Researcher: The target is a Vgr related protein from Comamonas, possibly just one domain of it: MPVEAGFVQRLFGTALDELLPGMRLHVRRLGDTRRALSLGGGHIYLPRSFFEHADPHRPLRLAHPVVAGVFAHELLHQWQRLQGRAVTWEAFGLHLRAACLRRDPYHYQACADPQQMLQCFLDASVEQQGQIWQDHVQALVQGQPLACMCLIAGHVHQAQAGRTMPGQSRPGQSSKD

The starting design is a 63-residue minibinder: MKKRYSVLLFVSGSGPIVMAVSNDEEEIERAKREAREEYGDNLVEIFFDDEEEAREFARRFEN

This is the structural model for those sequences.
């Protein structure tokens, strides 16, 4: 997957390097096949239409802002797992509460100030972080980068797995939560 | 006895995915087997007395 690996390196630098050899892109086949999902170990499931000519043997349509943004969202969930977040359990609680309260689990308040936007990102839920990153990447692909995202981009680019917690479990396994 | 509707969810890092909405126990058990084989064991089943209530709940996971 050279096209996707280049995309990952441009967005995350080396932060996802330990996942890249095992990363697998799958076509969604079960449940609501219009949604992307991310499992541990770098397994990412995407709608068939996200692949060139709807062909899973072809590269993702990363020139399309929505495709790039959704893919980046799922990649951020892999990044969050590497940072030690209990993504599966956090996401489950978030979505269940949002469903009961009829709220949008992805919604965040945008800030023009880059330092405030960074603090918002650091304090955000796993889905809000995903949405912030998705909006950032969509804007990049559209040729209209968001200045408020510059500190977030630097933060994500500089993060490294295992740096903060020696002896922690390997990334990508949500069951370790 | 009144058959209850199940909303079967697979729980992933991207949030719950609706696998089935049904009052047919065989359909639900088949959906569980398929989900386990494709994705894994993180399944949650939530019961409702009313079909419309079950389907409305499930729609809340479809953005």
């Amino acid at each position: 997957m050279p096209v996707e690996a280049g995309f990952v390196q441009r967005l995350f630098g080396t932060a996802l390097d330990e996942l890249l050899p095992g990363m697998r892109l799958h076509v969604r086949r079960l449940g609501d096949t219009r949604r992307a999902l991310s499992l541990g170990g770098g397994h990412i499931y995407l709608p068939r239409s996200f692949f060139e000519h709807a062909d899973p043997h072809r590269p993702l349509r990363l020139a399309h802002p929505v495709v790039a943004g959704v893919f980046a969202h799922e990649l951020l969930h892999q990044w969050q797992r590497l940072q030690g977040r209990a993504v599966t359990w956090e996401a489950f609680g978030l979505h269940l509460r949002a469903a009961c309260l009829r709220r949008d689990p992805y919604h965040y308040q945008a800030c023009a100030d880059p330092q405030q936007m960074l603090q918002c990102f650091l304090d955000a839920s796993v889905e809000q972080q995903g949405q912030i990153w998705q909006d950032h990447v969509q804007a990049l692909v559209q040729g209209q980068p968001l200045a408020c995202m510059c500190l977030i981009a630097g933060h994500v680019h500089q993060a490294q797995a295992g740096r903060t917690m020696p002896g922690q479990s390997r990334p990508g396994q949500s069951s370790k939560d | 006895m009144k058959k209850r509707y199940s909303v079967l969810l697979f729980v992933s890092g991207s949030g719950p995915i609706v696998m089935a909405v049904s009052n047919d126990e065989e359909e639900i058990e088949r959906a569980k087997r398929e989900a386990r084989e494709e994705y894994g064991d993180n399944l949650v089943e939530i019961f409702f007395d009313d079909e419309e209530e079950a389907r409305e709940f499930a729609r809340r996971f479809e953005n």

What is the site like?

Modeller: On the target, a strand carrying Leu37, Ser38 and Leu39 lies near loop residues Arg28, Leu30 and Arg35. Helices contribute polar Glu74, His77 and His95, and nonpolar Phe92, Leu96 and Ala99. All structures and binding effects here are predictions, not measurements. Each variant is compared with the template, meaning the best design so far.

Researcher: Binder Pro16 rests on target Phe92 and His95, and binder Met19 on target Leu30. Can I order Pro16Arg/Met19Leu without worrying about losing binding?

Modeller: No, predicted binding drops, and no reliable pose emerges. A long, charged arginine may suit those rings less than compact proline does, but either mutation could be responsible.

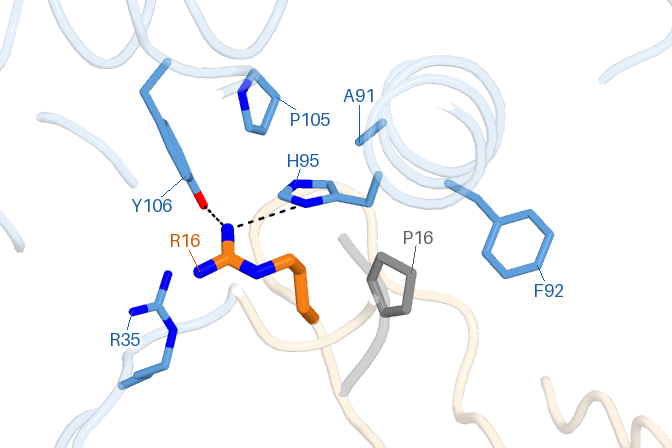
Pro16Arg near target Phe92 and His95, with the old side chain gray, the new one orange and target residues blue. The close-ups each come from a single predicted structure, whose polar contacts are dashed; the discussion ignores those that don't recur across predictions.

Researcher: Binder Ala35 grazes target Leu30. Binder Arg60 lies against target Ala99 and the like-charged Arg102, hydrogen bonding to the Ala99 backbone. Does Ala35Glu/Arg60Ile bind better or worse?

Modeller: Worse, by prediction, with the placement uncertain. Isoleucine removes a possible repulsion but cannot make that hydrogen bond, while glutamate puts charge near a leucine.

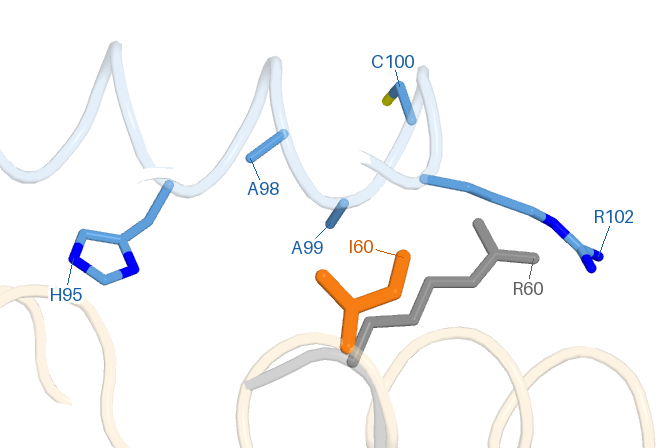
Arg60Ile near target Ala99 and Arg102, laid onto the template's pose.

Researcher: Binder Glu34 brushes target Leu30. Binder Phe61 packs against target His95 and Ala99, its backbone bonding to target Arg35. What affinity change is expected for Glu34Ser/Phe61His?

Modeller: A predicted decrease, with no dependable pose. Histidine may be too polar for the patch that phenylalanine covers.

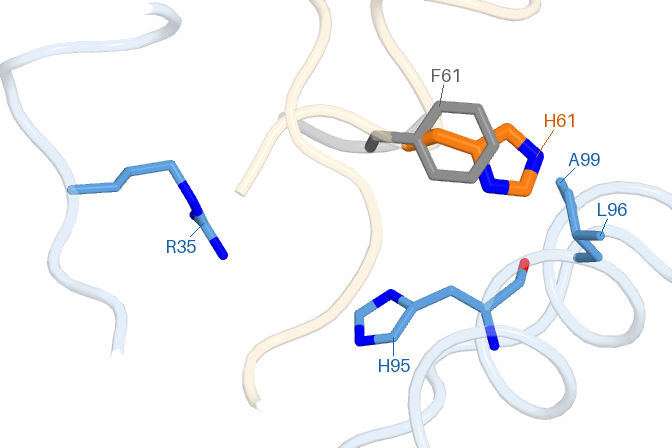
Phe61His near target His95, Leu96 and Ala99.

Researcher: Binder Glu38 leans on target Leu30, and its backbone bonds to target Tyr45. Binder Ile46 just reaches target Leu96. Is Glu38Leu/Ile46Gly safe to order?

Modeller: No, binding is expected to fall. There is no trustworthy pose to explain it, though glycine often destabilizes a strand like the one holding binder position 46.

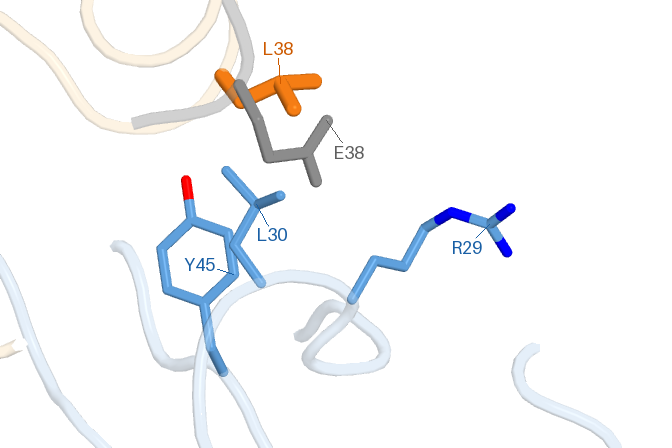
Glu38Leu near target Arg29, Leu30 and Tyr45.

Researcher: Binder Glu34 and Phe57 lightly touch target Leu30 and Leu96, respectively. Tell me whether Glu34Ile/Phe57Val is better or worse.

Modeller: Predicted binding is worse, and the pose is unresolved. Both new residues branch at the beta carbon, which may unsettle the binder helices they occupy.

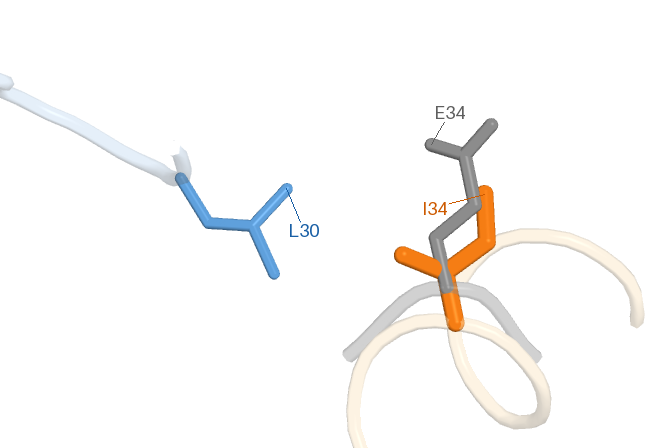
Glu34Ile beside target Leu30.

Researcher: Binder Glu56 skims target Arg102, and binder Phe61 covers target His95 and Ala99. How should affinity change with Glu56Met/Phe61Tyr?

Modeller: A large decrease is predicted, with no credible pose. Tyrosine's hydroxyl may be hard to accommodate there, and methionine gives up a negative charge near the arginine.

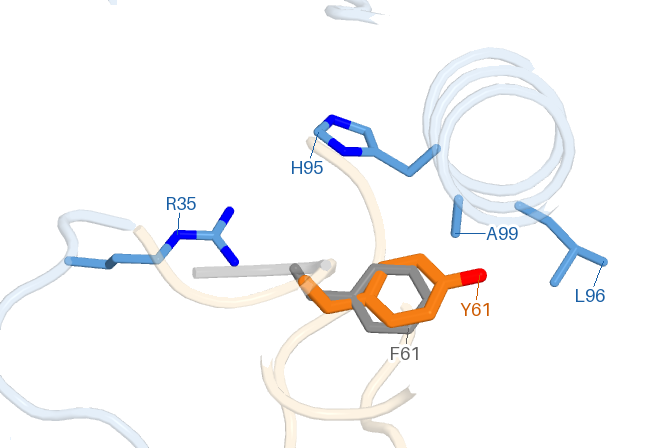
Phe61Tyr near target His95, Leu96 and Ala99, laid onto the template's pose.

Researcher: Binder Ser14, in a loop, touches target Leu37 and hydrogen bonds to target Glu74 and the Ser38 backbone. Binder Phe57 grazes target Leu96. Can I order Ser14Thr/Phe57Ile without losing binding?

Modeller: No, binding likely drops, and the model cannot place this variant reliably. Threonine's extra methyl could crowd the loop, or isoleucine could disturb the binder's helix.

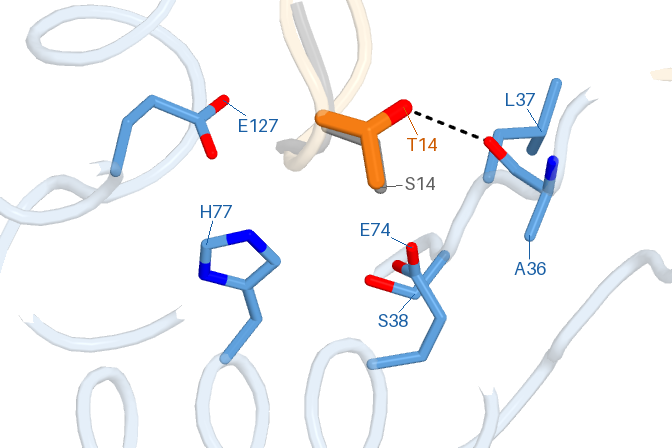
Ser14Thr near target Leu37, Ser38 and Glu74.

Researcher: Binder Pro16 sits on target Phe92 and His95, and binder Glu38 contacts target Leu30 and Tyr45. Is Pro16Asp/Glu38Phe better or worse?

Modeller: Worse in the prediction, with no settled pose. Aspartate may be costly to bury against those rings, though the bulky phenylalanine could also contribute.

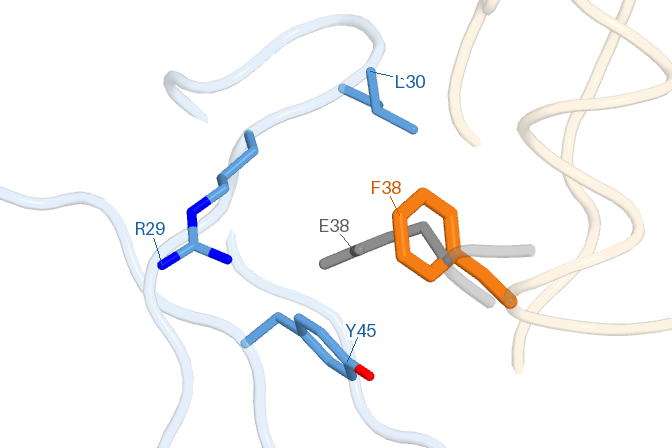
Glu38Phe near target Arg29, Leu30 and Tyr45, laid onto the template's pose.

Researcher: Binder Ser12 lightly touches target Leu37, Ser38, Leu39, Thr88 and Ala91, while binder Pro16 meets target Phe92 and His95. What is the expected affinity change for Ser12Gly/Pro16Asn?

Modeller: None to speak of is predicted, so the template stays. The pose shifts, however. Gly12 only brushes target Leu39 and Thr88, and Asn16 contacts target Arg28 and Arg35, hydrogen bonding to Arg28 and the Ala36 backbone. Binder Ser14 replaces Gly13 in backbone pairing with target Ser38. The new contacts seem to offset those lost.

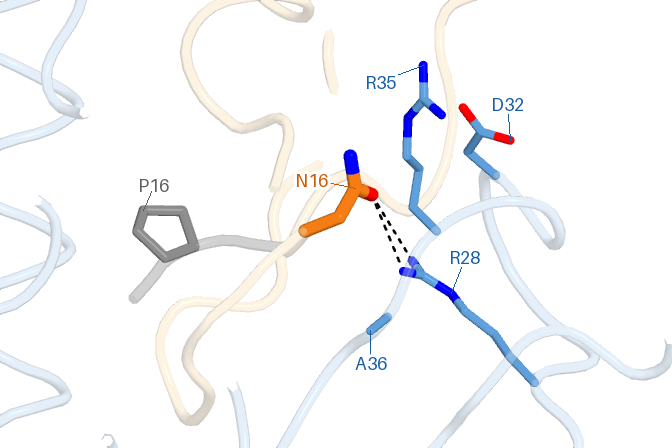
Pro16Asn near target Arg28, Arg35 and Ala36, with the old binder laid onto the new pose.

Researcher: Binder Val44 packs against target Phe92, and binder Phe61 against target His95 and Ala99. Can I order Val44Ala/Phe61Leu without worrying?

Modeller: Yes, predicted binding improves, and this becomes the template. Ala44 hardly reaches target Phe92, but Leu61 keeps the old contacts and adds target Leu96. Binder Ser12 also settles against target Leu37. Nonpolar leucine plausibly fits this helix face better than a rigid ring, though neither mutation is isolated.

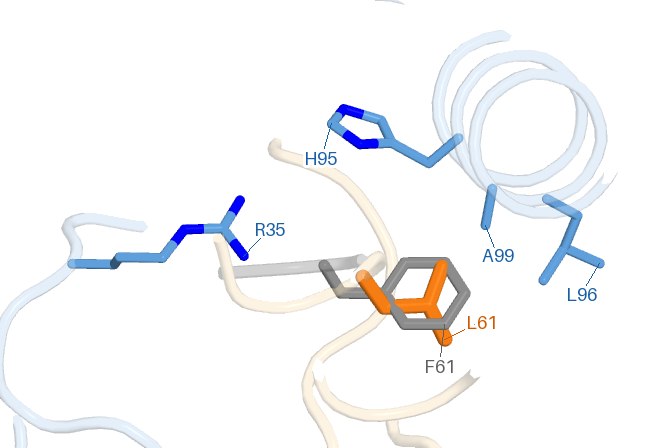
Phe61Leu near target His95, Leu96 and Ala99.

Researcher: Binder Val11 touches target Phe92. Binder Ser14 contacts target Leu37 and hydrogen bonds with target Arg35, Ser38 and Glu74. Does Val11Pro/Ser14Asp bind better or worse?

Modeller: Far better, by prediction, so both mutations carry forward. Pro11 stays on target Phe92 and may stiffen the approach to the loop. Asp14 keeps target Leu37 and Ser38 and trades the Arg35 and Glu74 bonds for bonds to His77 and His95, despite negative Glu74 and Glu127 nearby. The backbone of binder Gly13 also bonds to target His77. A better-seated loop could explain the gain.

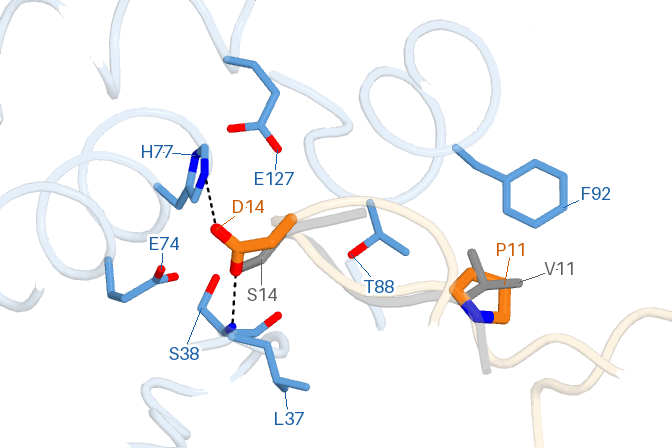
Ser14Asp and Val11Pro near target Ser38, Glu74, His77 and Phe92.

Researcher: Binder Gly15 skims target Ala91, Phe92, His95 and Glu127. Binder Leu61 lies on target His95, Leu96 and Ala99. What should Gly15Pro/Leu61Tyr do to affinity?

Modeller: The prediction is a large decrease, without a convincing pose. Proline may forbid a loop shape that glycine allows, and tyrosine at 61 again accompanies a steep loss.

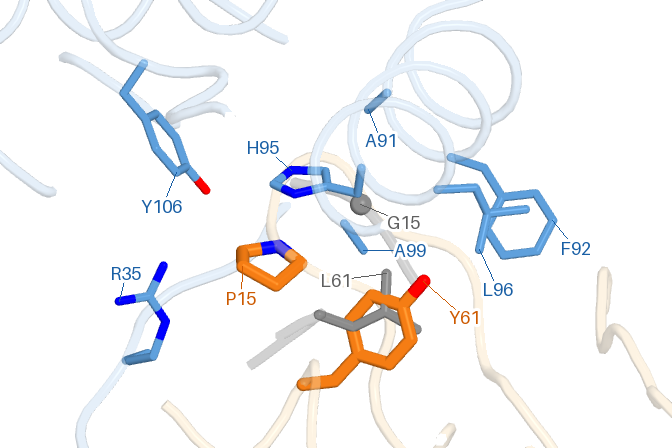
Leu61Tyr and Gly15Pro near target Phe92, His95, Leu96 and Ala99.

Researcher: Binder Gly13 makes backbone hydrogen bonds with target Ser38 and His77, and binder Glu62 grazes target Arg35. Is Gly13Gln/Glu62Asn safe to order?

Modeller: Yes, binding is predicted to improve, making this the template. Gln13 keeps both backbone bonds, adds a side-chain bond to target Ser38, and packs against target Ser38, Leu39, His77 and Val87. Asn62 remains peripheral. Glutamine probably helps by filling space that glycine leaves empty, although the two mutations arrive together.

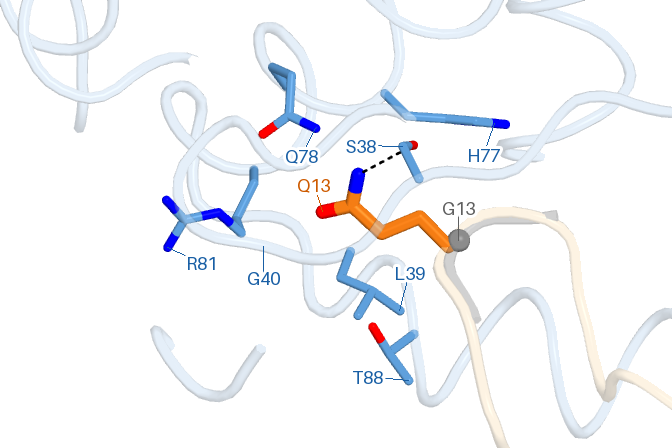
Gly13Gln near target Ser38, Leu39, His77 and Arg81.

Researcher: Binder Leu9 and Pro11 rest on target Phe92, which binder Gly15 brushes. Binder Asp14 bonds with target Ser38, His77 and His95. Is Leu9Met/Pro11Ala/Asp14Phe/Gly15Ser better or worse?

Modeller: Far worse in the prediction, with no reliable placement. A bulky phenylalanine unable to make side-chain hydrogen bonds is a plausible cause, but four simultaneous mutations leave that open.

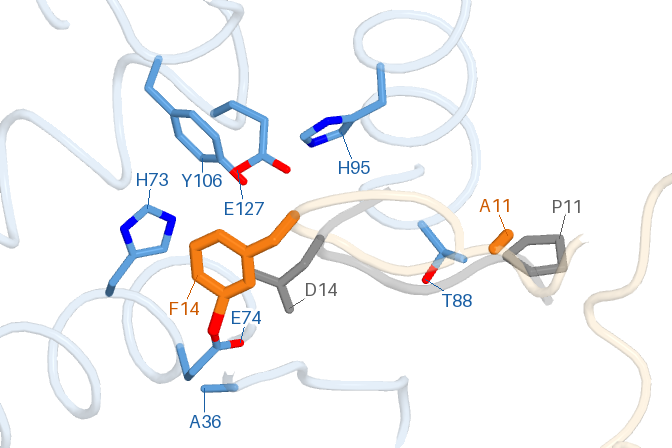
Asp14Phe and Pro11Ala near target Glu74, Thr88, His95 and Glu127.

Researcher: Binder Pro11 touches target Phe92, and binder Gln13 nestles among target Ser38, Leu39, His77 and Val87. What affinity change is expected for Pro11Leu/Gln13Gly?

Modeller: A predicted decrease. Leu11 still meets target Phe92, but binder Leu9 loses it, and Gly13 retains only the backbone bonds. That fits a useful role for glutamine's side chain, though losing proline may matter too.

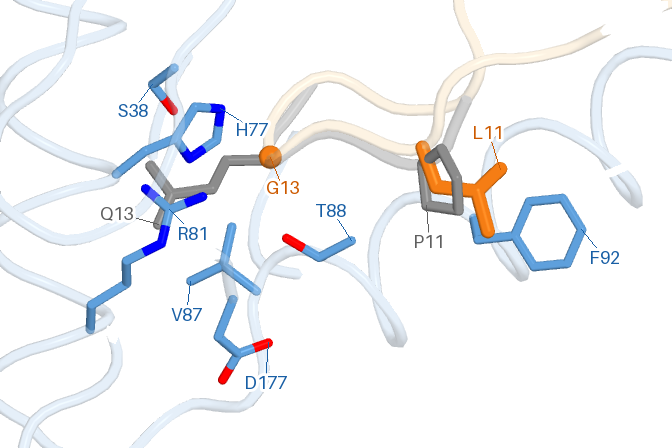
Gln13Gly and Pro11Leu near target Ser38, His77, Val87 and Phe92.

Researcher: Binder Asp14 bonds to target His77 while sitting near target Glu74 and Glu127. Binder Phe57 now packs against target Leu96. Can I order Asp14Ser/Phe57Leu without losing binding?

Modeller: Yes, predicted binding holds steady, and the template is unchanged. Ser14 swaps target His77 for a bond to Glu74 and removes the like-charge pairing. Leu57 only grazes target Leu96 and Ala99, and binder Gln13 loses its bond to target His77. Aspartate looks dispensable, which hints that Pro11 matters in the earlier gain.

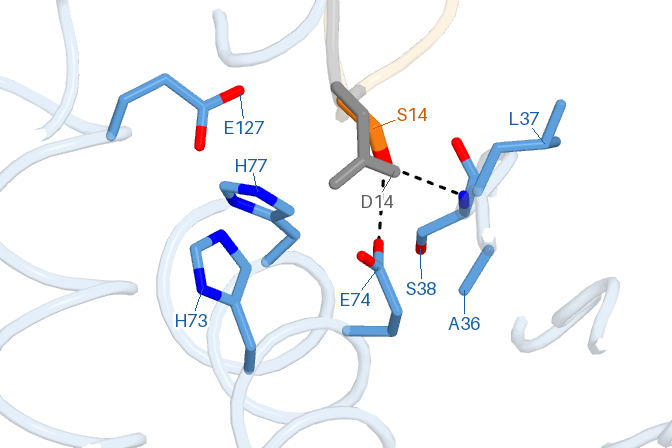
Asp14Ser near target Ser38, Glu74, His77 and Glu127.

Researcher: Binder Asp14 lies near those same target glutamates. Binder Tyr39 packs against target Leu30, Leu37, Leu39 and Tyr45, and hydrogen bonds to the Leu30 backbone. Is Asp14Glu/Tyr39Phe better or worse?

Modeller: Predicted binding is far worse, and the pose is uncertain. The longer glutamate may push its charge toward target Glu74 and Glu127, while phenylalanine lacks the hydroxyl for that backbone bond.

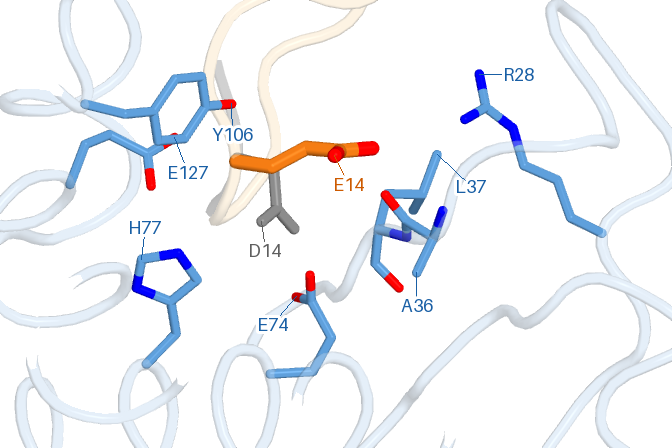
Asp14Glu near target Glu74, His77 and Glu127, laid onto the template's pose.

Researcher: Binder Asp14 bonds with target Ser38, His77 and His95. Binder Ile17, Ala44 and Phe57 pack against target Leu37, Phe92 and Leu96, respectively. What is the expected affinity change for Asp14Ser/Ile17Ala/Ala44Val/Phe57Leu?

Modeller: A predicted increase, so this becomes the template. Ser14 bonds to target Glu74, Val44 stays on target Phe92, and Ala17 and Leu57 make only light contact. Binder Ser12 gains target Leu37, binder Glu34 gains target Leu30, and binder Tyr39 bonds to target Arg28, although binder Glu38 loses a salt bridge to target Arg29. Since Asp14Ser/Phe57Leu alone is about neutral, the gain probably involves Ile17Ala, Ala44Val or both. A smaller residue at 17 may let its neighbours settle closer.

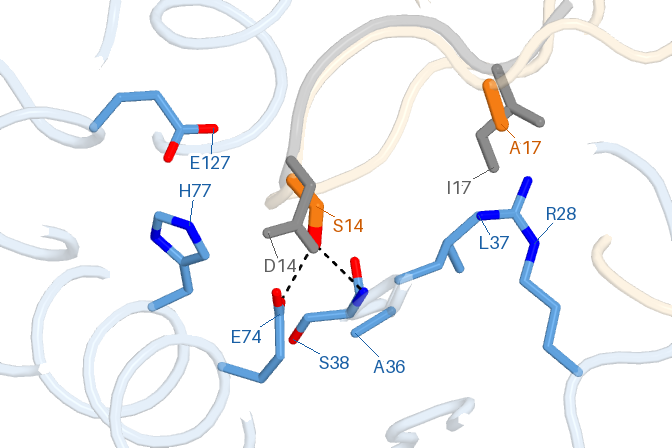
Asp14Ser and Ile17Ala near target Arg28, Leu37, Ser38 and Glu74.

Researcher: Which design is best overall?

Modeller: That last variant, with this sequence: MKKRYSVLLFPSQSGPAVMAVSNDEEEIERAKREAREEYGDNLVEIFFDDEEEARELARRLNN

It differs from the start by Val11Pro/Gly13Gln/Ile17Ala/Phe57Leu/Phe61Leu/Glu62Asn. Its predicted binding is far better, and its interface is modelled with confidence.

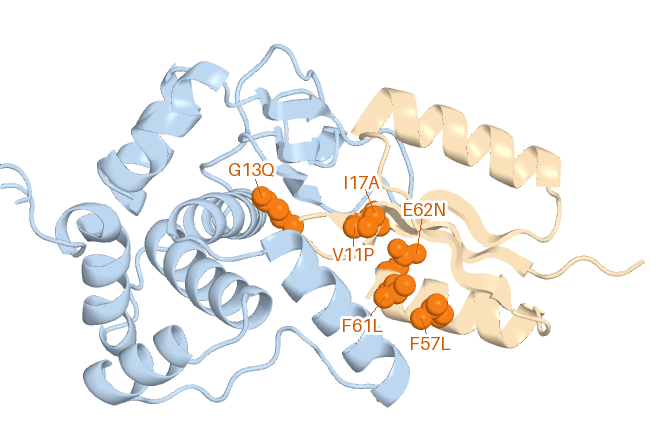
The final complex, with the target pale blue, the binder pale orange and side chains that differ from the start as orange spheres.

Researcher: What does this target want from a binder?

Modeller: The predictions favor a loop that pairs with the backbone of target Ser38. Glutamine at binder 13 adds packing and hydrogen bonds to target Ser38 and Arg81. Binder 14 suits a small polar residue, serine or aspartate, near target Glu74 and His77, followed by glycine at 15.

Nonpolar contacts flank that loop. Binder Leu9, Pro11, Pro16 and Val44 cover target Phe92, and binder Phe10 meets target Leu39. Binder Leu61 fits target His95, Leu96 and Ala99, while binder Tyr39 combines packing and hydrogen bonding around target Leu30.

On the binder, the predictions argue against threonine, glutamate or phenylalanine at 14, charge at 16, beta-branched residues at 57, histidine or tyrosine at 61, and losing the Tyr39 hydroxyl. Every variant combines mutations, so each of these preferences remains an inference.